# Fitting a small binder to a helix and a strand edge

The target is UPF0102 protein CL831_04130, from Bacteroidota; the stretch used here may be one domain of it.

Target sequence: MKMTSSETGRRGELFAEKYLQSIGFKIIDKNWRWRKCEIDIVAIHNGMVVFLEVKTRGSRAIDEGVVVKQGQRQRIVVAASAYLAMKVTGNIECRFDVVRVRMSKGGWRLDHIQDVFEGASI

The binder is a 64-residue miniprotein that begins as this design:

Starting design: MDEEIERRAQDVASRFSGEATEEDLDELFSIIREAYEKYAQKVKRLTIEFRKDENGEAEFSISV

Here is the predicted structure of the unmutated complex.
């Protein structure tokens, strides 16, 4: 059965969620929106807030690891800052991760890139 | 990468008799959790790939 782009994206996102939960992430928000910004997943892991972008097969980004465009980075940072100010009490460390999922008839691939903004200005 | 972890995941995957069940995936993810706990917290990237060829032979890899 051939899946549509919309069905592939939904299956990929569900797969990423299962992966994250299985490795000990506690998902506390999904598809959180603030103005024109969106965060796909917000989770807690080892006392840290982890903001995650889930990329599925529909992405046309270059497969040189994970490519986060400058505009996307800026939007993620703005949304994350708002989330922390509005939803999180106290001083808690945070980071940004990307989970890329590719699913096909013959299998799947998952890439989890941690702390993608390390060494970059927020 | 830890060959034992990959071998165990390969063993689980090879037992799939067609489409993986929820229980099959849970077992595989339990092994992946072990790899994550051991290696991934110290590295930038974790890649997990599962493929079946036309003969039904499973291939599994985990890399950092």
């Amino acid at each position: 059965m051939k899946m549509t782009s919309s069905e592939t994206g939904r299956r990929g996102e569900l797969f990423a969620e299962k992966y994250l939960q299985s490795i000990g992430f506690k998902i506390i928000d999904k598809n959180w929106r603030w103005r024109k910004c969106e965060i796909d997943i917000v989770a807690i892991h080892n006392g840290m807030v982890v903001f995650l972008e889930v990329k599925t097969r529909g992405s046309r980004a270059i497969d040189e690891g994970v490519v986060v465009k400058q505009g996307q980075r800026q939007r993620i940072v703005v949304a994350a800052s708002a989330y922390l100010a509005m939803k999180v009490t106290g001083n808690i460390e945070c980071r940004f991760d990307v989970v890329r999922v590719r699913m096909s008839k013959g299998g799947w691939r998952l890439d989890h890139i941690q702390d993608v903004f390390e060494g970059a200005s927020i | 990468m830890d060959e034992e972890i990959e071998r165990r995941a390969q063993d689980v995957a090879s037992r799939f008799s067609g489409e993986a069940t929820e229980e099959d995936l849970d077992e595989l993810f339990s092994i992946i959790r072990e790899a994550y706990e051991k290696y991934a917290q110290k590295v930038k990237r974790l890649t997990i790939e599962f493929r079946k060829d036309e003969n039904g032979e499973a291939e599994f890899s985990i890399s950092v």

Two parts of the binder do most of the touching. Its second helix lies against a target helix, where F29 reaches F15, K18, Y19 and S22, while E22 and D26 pair their negative charges with K18. Further along, Y36 sits among I23, F25, H45, H112 and Q114. The binder's first strand runs beside a target strand, and the backbones of L46, I48, F50 and K52 hydrogen-bond with those of H112, L110, W108 and G106. Side chains from this strand also meet W108, R109 and D111.

Everything below, shapes and binding effects alike, is computed from modeled structures and has not been tested in the lab. Each design is compared with the incumbent, the best design so far.

## F29V + F50I

Two phenylalanines change. F29, on the second helix, covers F15, K18, Y19 and S22 of the target. F50, on the first strand, rests against G107 and W108. Both become smaller, branched nonpolar residues.

The pair is predicted to impair binding severely, so the incumbent stays. The model no longer settles on a reliable placement, which leaves no new contacts to read. Valine is much smaller than phenylalanine, so lost bulk at 29 may contribute, but the two swaps can't be separated.

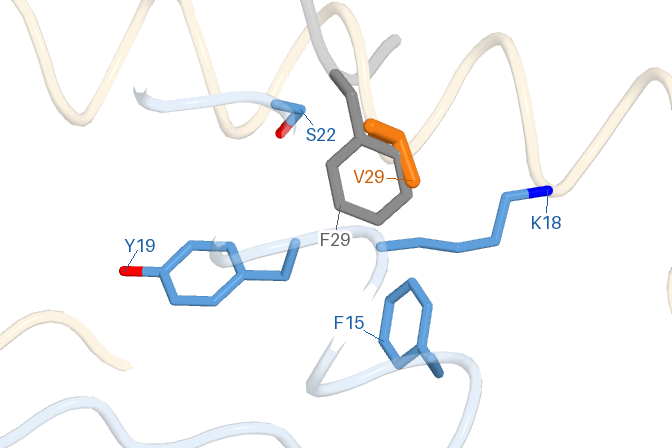
F29V beside target residues F15, K18, Y19 and S22, with the old side chain gray, the new one orange and the target blue. Here and below, any dashes link polar atoms that lie close in one sampled model; the text counts only contacts that most of the models share.

## L25Y + D26H

These neighbors sit on the second helix. L25 has no lasting contact with the target, while D26 forms a salt bridge with K18. The swaps bring in a larger aromatic residue and replace the acid with histidine.

The prediction shows no real change, and the incumbent stays. Y25 only grazes F15 and W108, and H26 loses its hold on K18. Histidine lacks aspartate's negative charge, which likely explains the lost pairing, though in this combination the loss carries no visible cost.

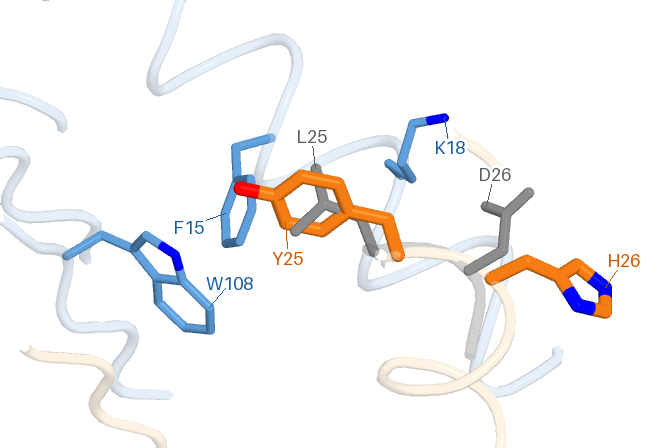
L25Y and D26H near target residues F15, K18 and W108.

## D26N + L28N + F29M

All three swaps fall on the second helix. D26 pairs with K18, L28 lies against W108, and F29 covers F15, K18, Y19 and S22. Two asparagines and a methionine take their places.

This design is expected to be a weaker binder, and it is set aside. N26 makes only a light touch on K18, N28 loses W108, and M29 keeps only S22. L25 picks up K18, but L46 on the strand lets go of Y19. The likely problem is the combined loss of nonpolar contact and charge pairing, with no way to divide the blame.

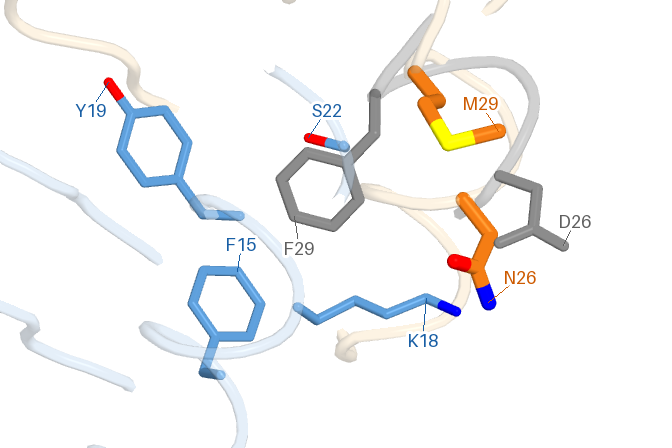
F29M and D26N near target residues F15, K18, Y19 and S22.

## E22Y + F29T + E49D

E22, near the start of the second helix, forms a salt bridge with K18. F29 covers the target helix as before. E49, on the first strand, lies along R109. The swaps trade an acid for an aromatic, a large nonpolar residue for a small polar one, and glutamate for the shorter aspartate.

The combination comes out behind in the prediction, so the incumbent holds. Y22 now leans on F15, D49 still meets R109, and T29 retains only S22. L25 gains K18 and Y19, while L46 loses Y19. Threonine is small and partly polar, probably a poor stand-in for phenylalanine here, although the other swaps may matter too.

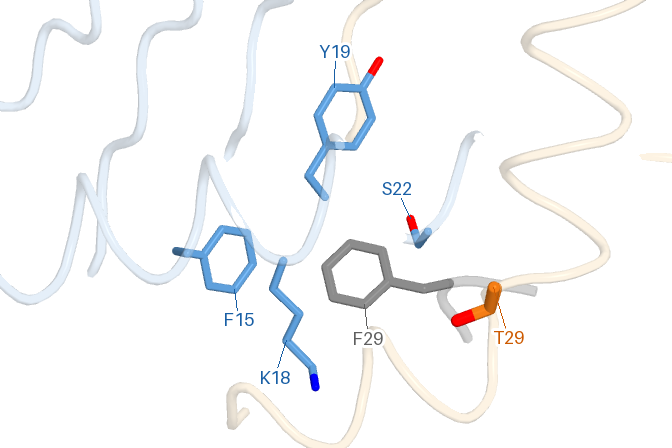
F29T beside target residues F15, K18, Y19 and S22.

## T21S + R51K + I62L

These are three conservative swaps. T21, in the loop before the second helix, and I62, on the second strand, have no lasting target contact. R51, on the first strand, skims G106 and G107.

Predicted binding is essentially unchanged, and the incumbent remains. The new residues behave like the old ones at all three positions. Elsewhere, I32 loses Y19 and R33 loses S22, shifts that the swaps don't obviously explain. The flat result probably reflects how little these side chains do at the interface.

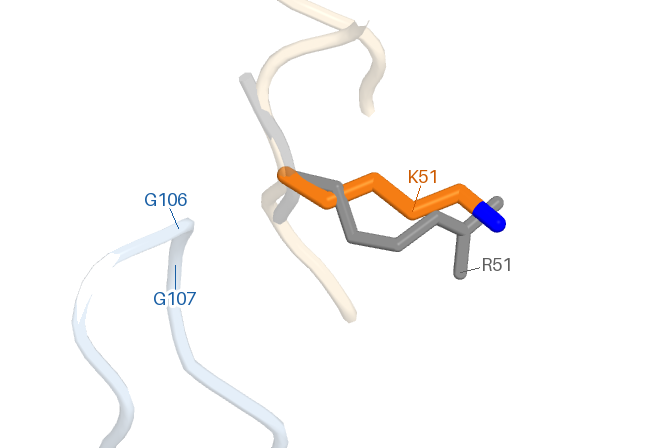
R51K near target residues G106 and G107.

## F29M + A40H + T47R

F29 again gives way to methionine. A40, near the end of the second helix, hydrogen-bonds to Q114 through its backbone. T47, on the first strand, touches R109 and hydrogen-bonds to D111.

The model sees no meaningful difference, so nothing is carried forward. M29 keeps all of F29's contacts this time, and H40 keeps the backbone bond. R47 forms salt bridges with the target's E64 and D111 but also sits near the like-charged R109. E49 gains a salt bridge with R109, while R45 loses its own with D111 and L46 loses Y19. These charge gains and losses may roughly cancel.

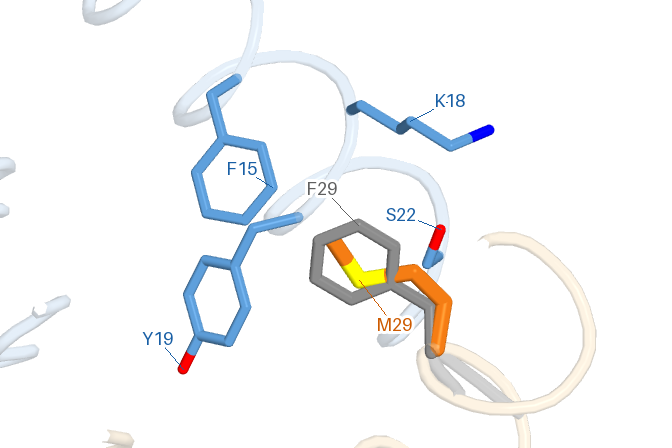
F29M beside target residues F15, K18, Y19 and S22.

## I32T + R51F + F60Y

I32, on the second helix, rests on Y19. R51 skims G106 and G107, and F60, on the second strand, lightly meets W108. The swaps make position 32 more polar, remove a charge at 51 and add a hydroxyl at 60.

The set is predicted to impair binding, and the incumbent stays. The contacts alone don't explain it: T32 still reaches Y19, F51 skims the same glycines, and Y60 meets W108 more firmly. One possibility is that threonine's polarity suits the surface around Y19 less well than isoleucine does.

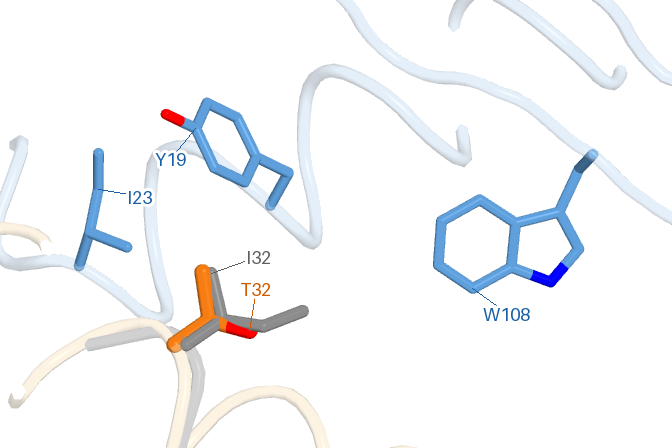
I32T near target residues Y19, I23 and W108.

## L28N + R33I + F60M

L28 lies against W108, and R33, further along the same helix, covers S22 and I23. F60 makes its light contact with W108 from the second strand. Asparagine, isoleucine and methionine replace them.

This design is expected to be a much weaker binder and goes no further. N28 and M60 have no lasting target contact, and I33 keeps only S22. Y36, itself unchanged, drops H112 and Q114. Contact thins along much of the helix, which is the likeliest reason for the large drop, though no single swap can be singled out.

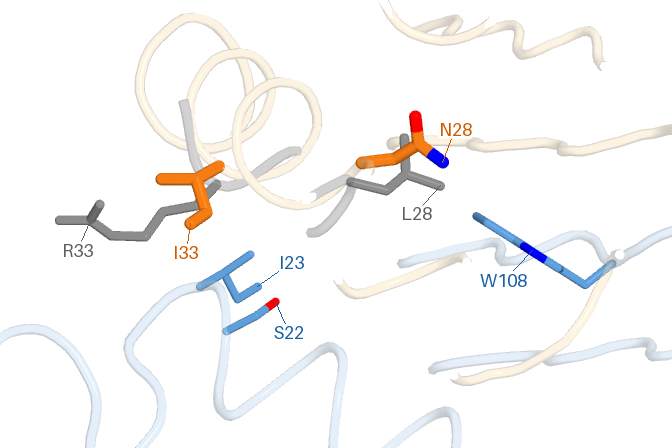
R33I and L28N near target residues S22, I23 and W108.

## Y36F + R45E + R51L

Y36 nestles among I23, F25, H45, H112 and Q114 and hydrogen-bonds to Q114. R45, at the start of the first strand, pairs with D111 and touches I113, but also lies near the like-charged R109. R51 skims G106 and G107.

The prediction puts this design behind the incumbent. F36 keeps its neighbors but loses the hydrogen bond, E45 touches I113 while facing the like-charged D111, and L51 changes little. I32 also loses Y19. Phenylalanine has no hydroxyl, so the missing hydrogen bond is one plausible cost, though the swap at 45 could share the blame.

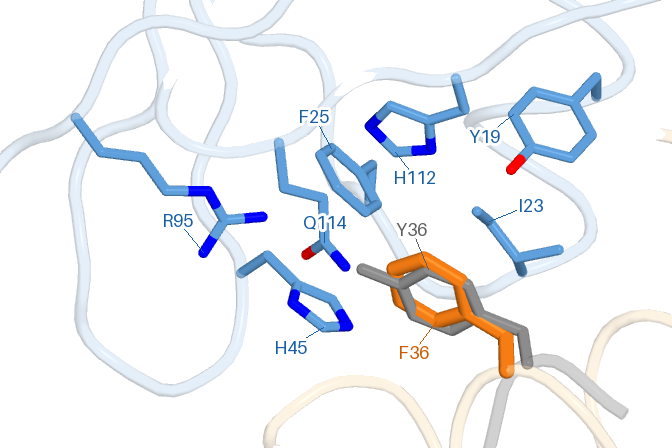
Y36F among target residues Y19, I23, F25, H45, R95, H112 and Q114.

## L46I + F50R

Both positions are on the first strand. L46 touches Y19 and F50 touches G107 and W108, while their backbones hydrogen-bond with H112 and W108.

Predicted binding falls sharply, and the incumbent stays. Both backbone bonds survive. I46 trades Y19 for H112, R50 still meets W108, and F60 now reaches W108 as well. Arginine carries a charge that phenylalanine doesn't, probably a poor fit for a largely nonpolar spot, but the lost contact with Y19 may count too.

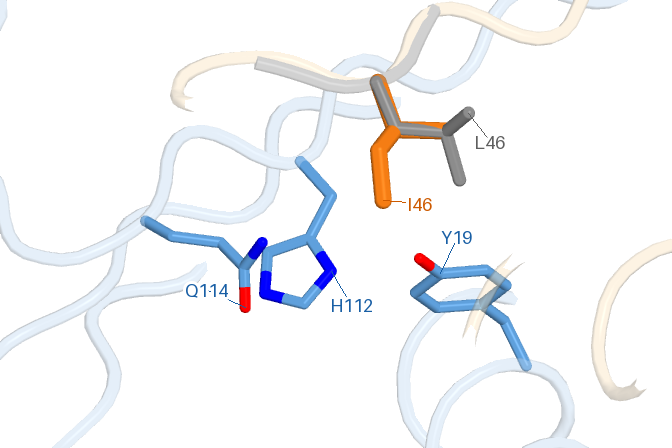
L46I near target residues Y19, H112 and Q114.

## E4D + R45E + I48V

E4, on the first helix, has no lasting target contact. R45 pairs with D111, touches I113 and sits near R109. I48, in the middle of the first strand, touches Y19 and W108, with its backbone bonded to that of L110.

The trio is predicted to improve binding and becomes the new incumbent. D4 remains off the interface. E45 keeps I113 but now faces the like-charged D111, and V48 keeps W108 and the backbone bond while losing Y19. R33 also drops S22, and L46 drops Y19. The contact changes, mostly losses, don't explain the gain, and the swaps can't be credited separately.

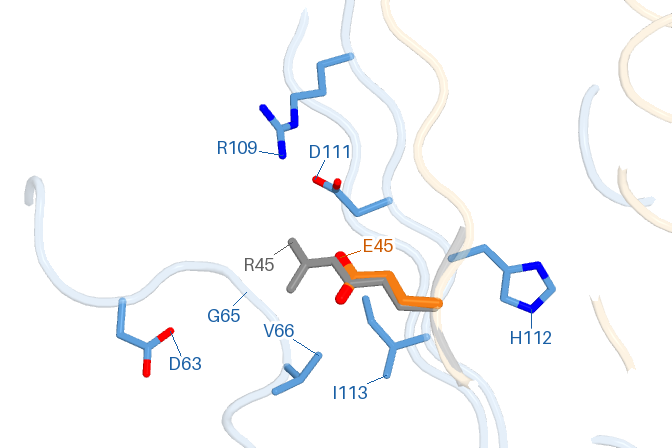
R45E near target residues D63, G65, V66, R109, D111, H112 and I113.

## Q41T + F50L

Q41, in the loop after the second helix, makes only a slight touch on the target's N46. F50 rests against G107 and W108, and its backbone bonds with that of W108.

This design comes out ahead in the prediction, so both swaps are carried forward. T41 has no lasting contact. L50 keeps W108 and the backbone bond but gives up G107. L25 now reaches K18 and V48 reaches L110, while K44 loses a salt bridge with E118. Leucine is smaller than phenylalanine yet still nonpolar, so it plausibly suits W108, though the contacts don't show why it would do better.

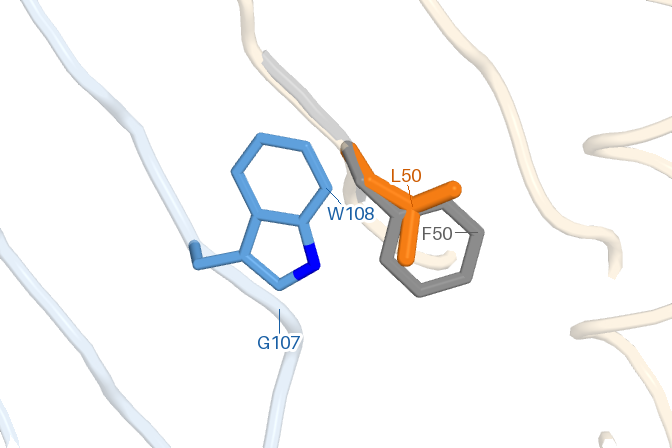
F50L beside target residues G107 and W108.

## E49K + L50E

In the incumbent, E49 forms a salt bridge with R109, and the neighboring L50 lies against W108. One swap reverses a charge, and the other puts a charge where there was none.

The pair is expected to hurt badly, and the incumbent stays. The model finds no dependable placement, so there are no new contacts to compare. Lysine would bring a positive charge toward R109, and glutamate would set a negative one against W108. Either could be costly.

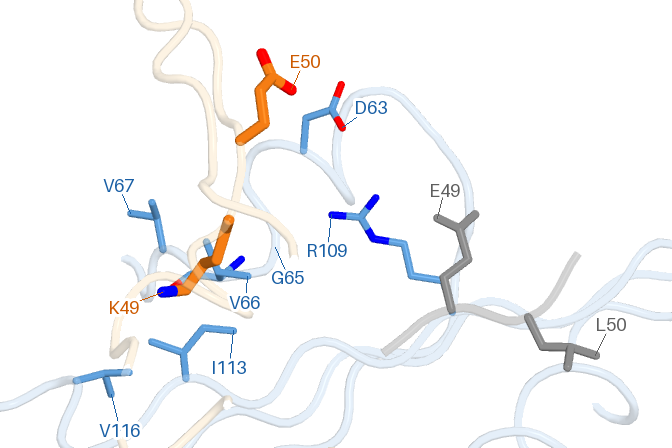
L50E and E49K, laid onto the earlier design's pose, near target residues D63, G65, V66, V67, R109, I113 and V116.

## L28F + I32E + V48K

L28 touches W108, I32 touches Y19, and V48 touches W108 and L110. The first swap enlarges a nonpolar residue, while the other two introduce opposite charges.

A large loss of binding is predicted, and the design is dropped. Its placement can't be trusted, so the fate of each contact is unknown. Charged side chains are usually costly to bury against nonpolar surfaces, which makes E32 and K48 the likelier trouble, though F28 can't be cleared.

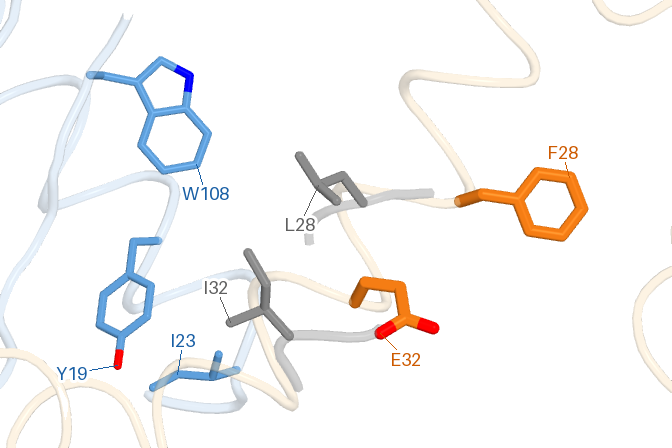
I32E and L28F, laid onto the earlier design's pose, near target residues Y19, I23 and W108.

## L25K + R33E + K44R

L25 touches K18 and R33 touches I23, both from the second helix. K44, just before the first strand, meets I113 and pairs its backbone with that of Q114.

This design is expected to be a far weaker binder than the incumbent, which stays. K25 has no lasting contact, E33 still reaches I23, and R44 keeps the backbone bond but loses I113. Unchanged residues suffer as well: D26 loses K18, L28 loses W108, and V48 loses L110. A lysine at 25 probably repels the target's K18, but all three swaps remain suspects.

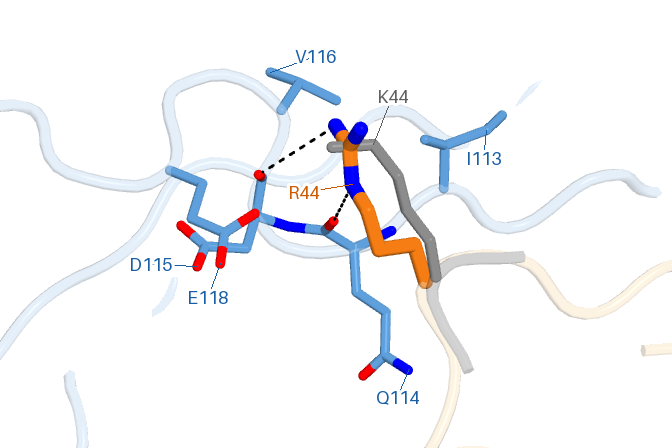
K44R near target residues I113, Q114, D115, V116 and E118.

## A40Y + E49Q

A40 contributes a backbone hydrogen bond to Q114. E49 touches R109 and forms a salt bridge with it. Tyrosine adds a large aromatic side chain at 40, and glutamine removes the charge at 49.

The two designs are level in the prediction, so the incumbent is kept. Y40 gains contact with H45 and a hydrogen bond to the target's N46, and keeps its backbone bond. Q49 still touches R109 without the salt bridge, and K44 gains one with E118. The new contacts may offset the lost charge pairing.

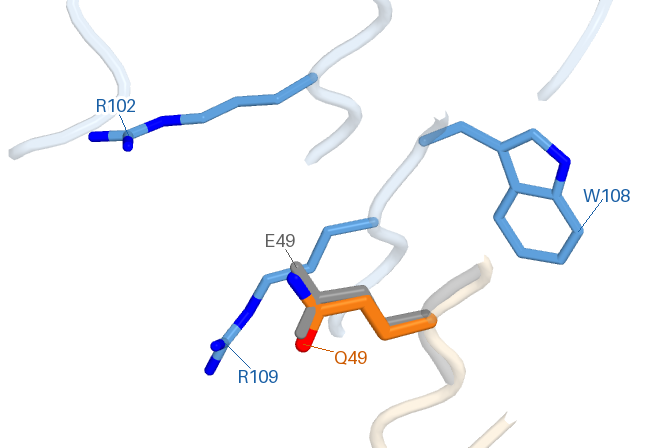
E49Q near target residues R102, W108 and R109.

## L28Q + I32V + V43A

L28 rests on W108 and I32 on Y19. V43, in the loop before the first strand, hydrogen-bonds to Q114 through its backbone. The swaps bring a polar side chain to 28 and trim nonpolar ones at 32 and 43.

The trio is predicted to improve binding and becomes the new incumbent. Q28 hydrogen-bonds to W108, V32 still covers Y19, and A43 keeps its backbone bond. F16 now touches G106 and G107, and E22 pairs with K18. In exchange, Y36 loses a hydrogen bond to R95 and its contact with H112, and K44 loses I113. The new hydrogen bond and charge pairing may outweigh those losses, but no one swap earns the credit.

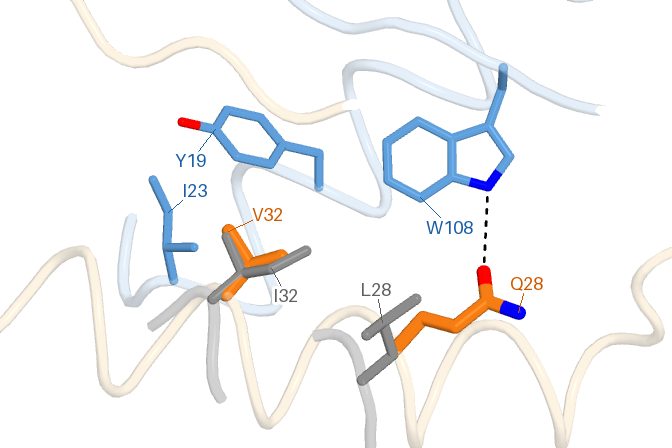
I32V and L28Q near target residues Y19, I23 and W108.

## The final design

This last incumbent is the best design overall, and it is predicted to bind far better than the starting one. It carries E4D, L28Q, I32V, Q41T, V43A, R45E, I48V and F50L.

Final design: MDEDIERRAQDVASRFSGEATEEDLDEQFSIVREAYEKYATKAKELTVELRKDENGEAEFSISV

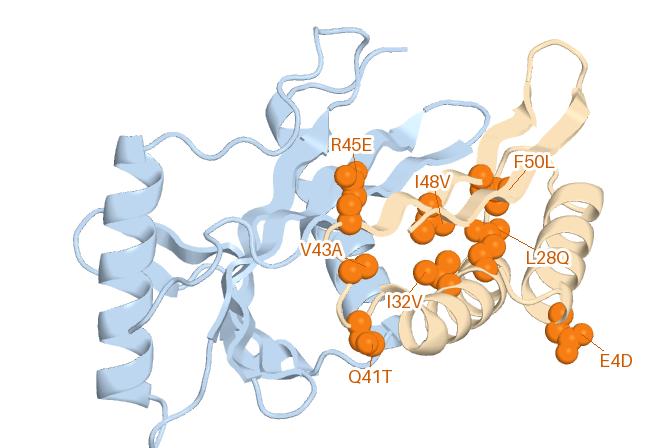
The whole final complex, with the target pale blue, the binder pale orange, and side chains that differ from the start shown as orange spheres.

## What this target wants from a binder

Against the target helix, the predictions favor a large nonpolar side chain at 29. Phenylalanine serves throughout and methionine can match it, while valine and threonine appear only in weaker combinations. Position 32, over Y19, accepts isoleucine or valine; threonine and glutamate both came with losses.

K18 favors acids nearby. E22 and D26 both pair with it in the final design, though D26H shows that one pairing can go without visible cost. A lysine at 25 looks risky. At 36, tyrosine is the safest choice, since it combines broad contact with a hydrogen bond to Q114.

Along the target strand, the backbone pairing should be preserved, with modest nonpolar side chains facing W108: valine at 48 and leucine at 50. Charged residues at either position appear only in much weaker designs. Position 28, also near W108, can be leucine or glutamine, but asparagine fared poorly in both of its combinations. Leucine at 46 is worth keeping, though its one replacement was tested alongside a disruptive-looking arginine.

Near R109, glutamate at 49 makes a sensible charge pair, and glutamine appears tolerable. Glutamate at 45 belongs to the best design despite sitting near D111, so its benefit remains unexplained. Positions such as 21 and 62, away from the contact surface, seem to offer little leverage.

Most swaps were tested in groups, so these are preferences to test one at a time, not settled rules.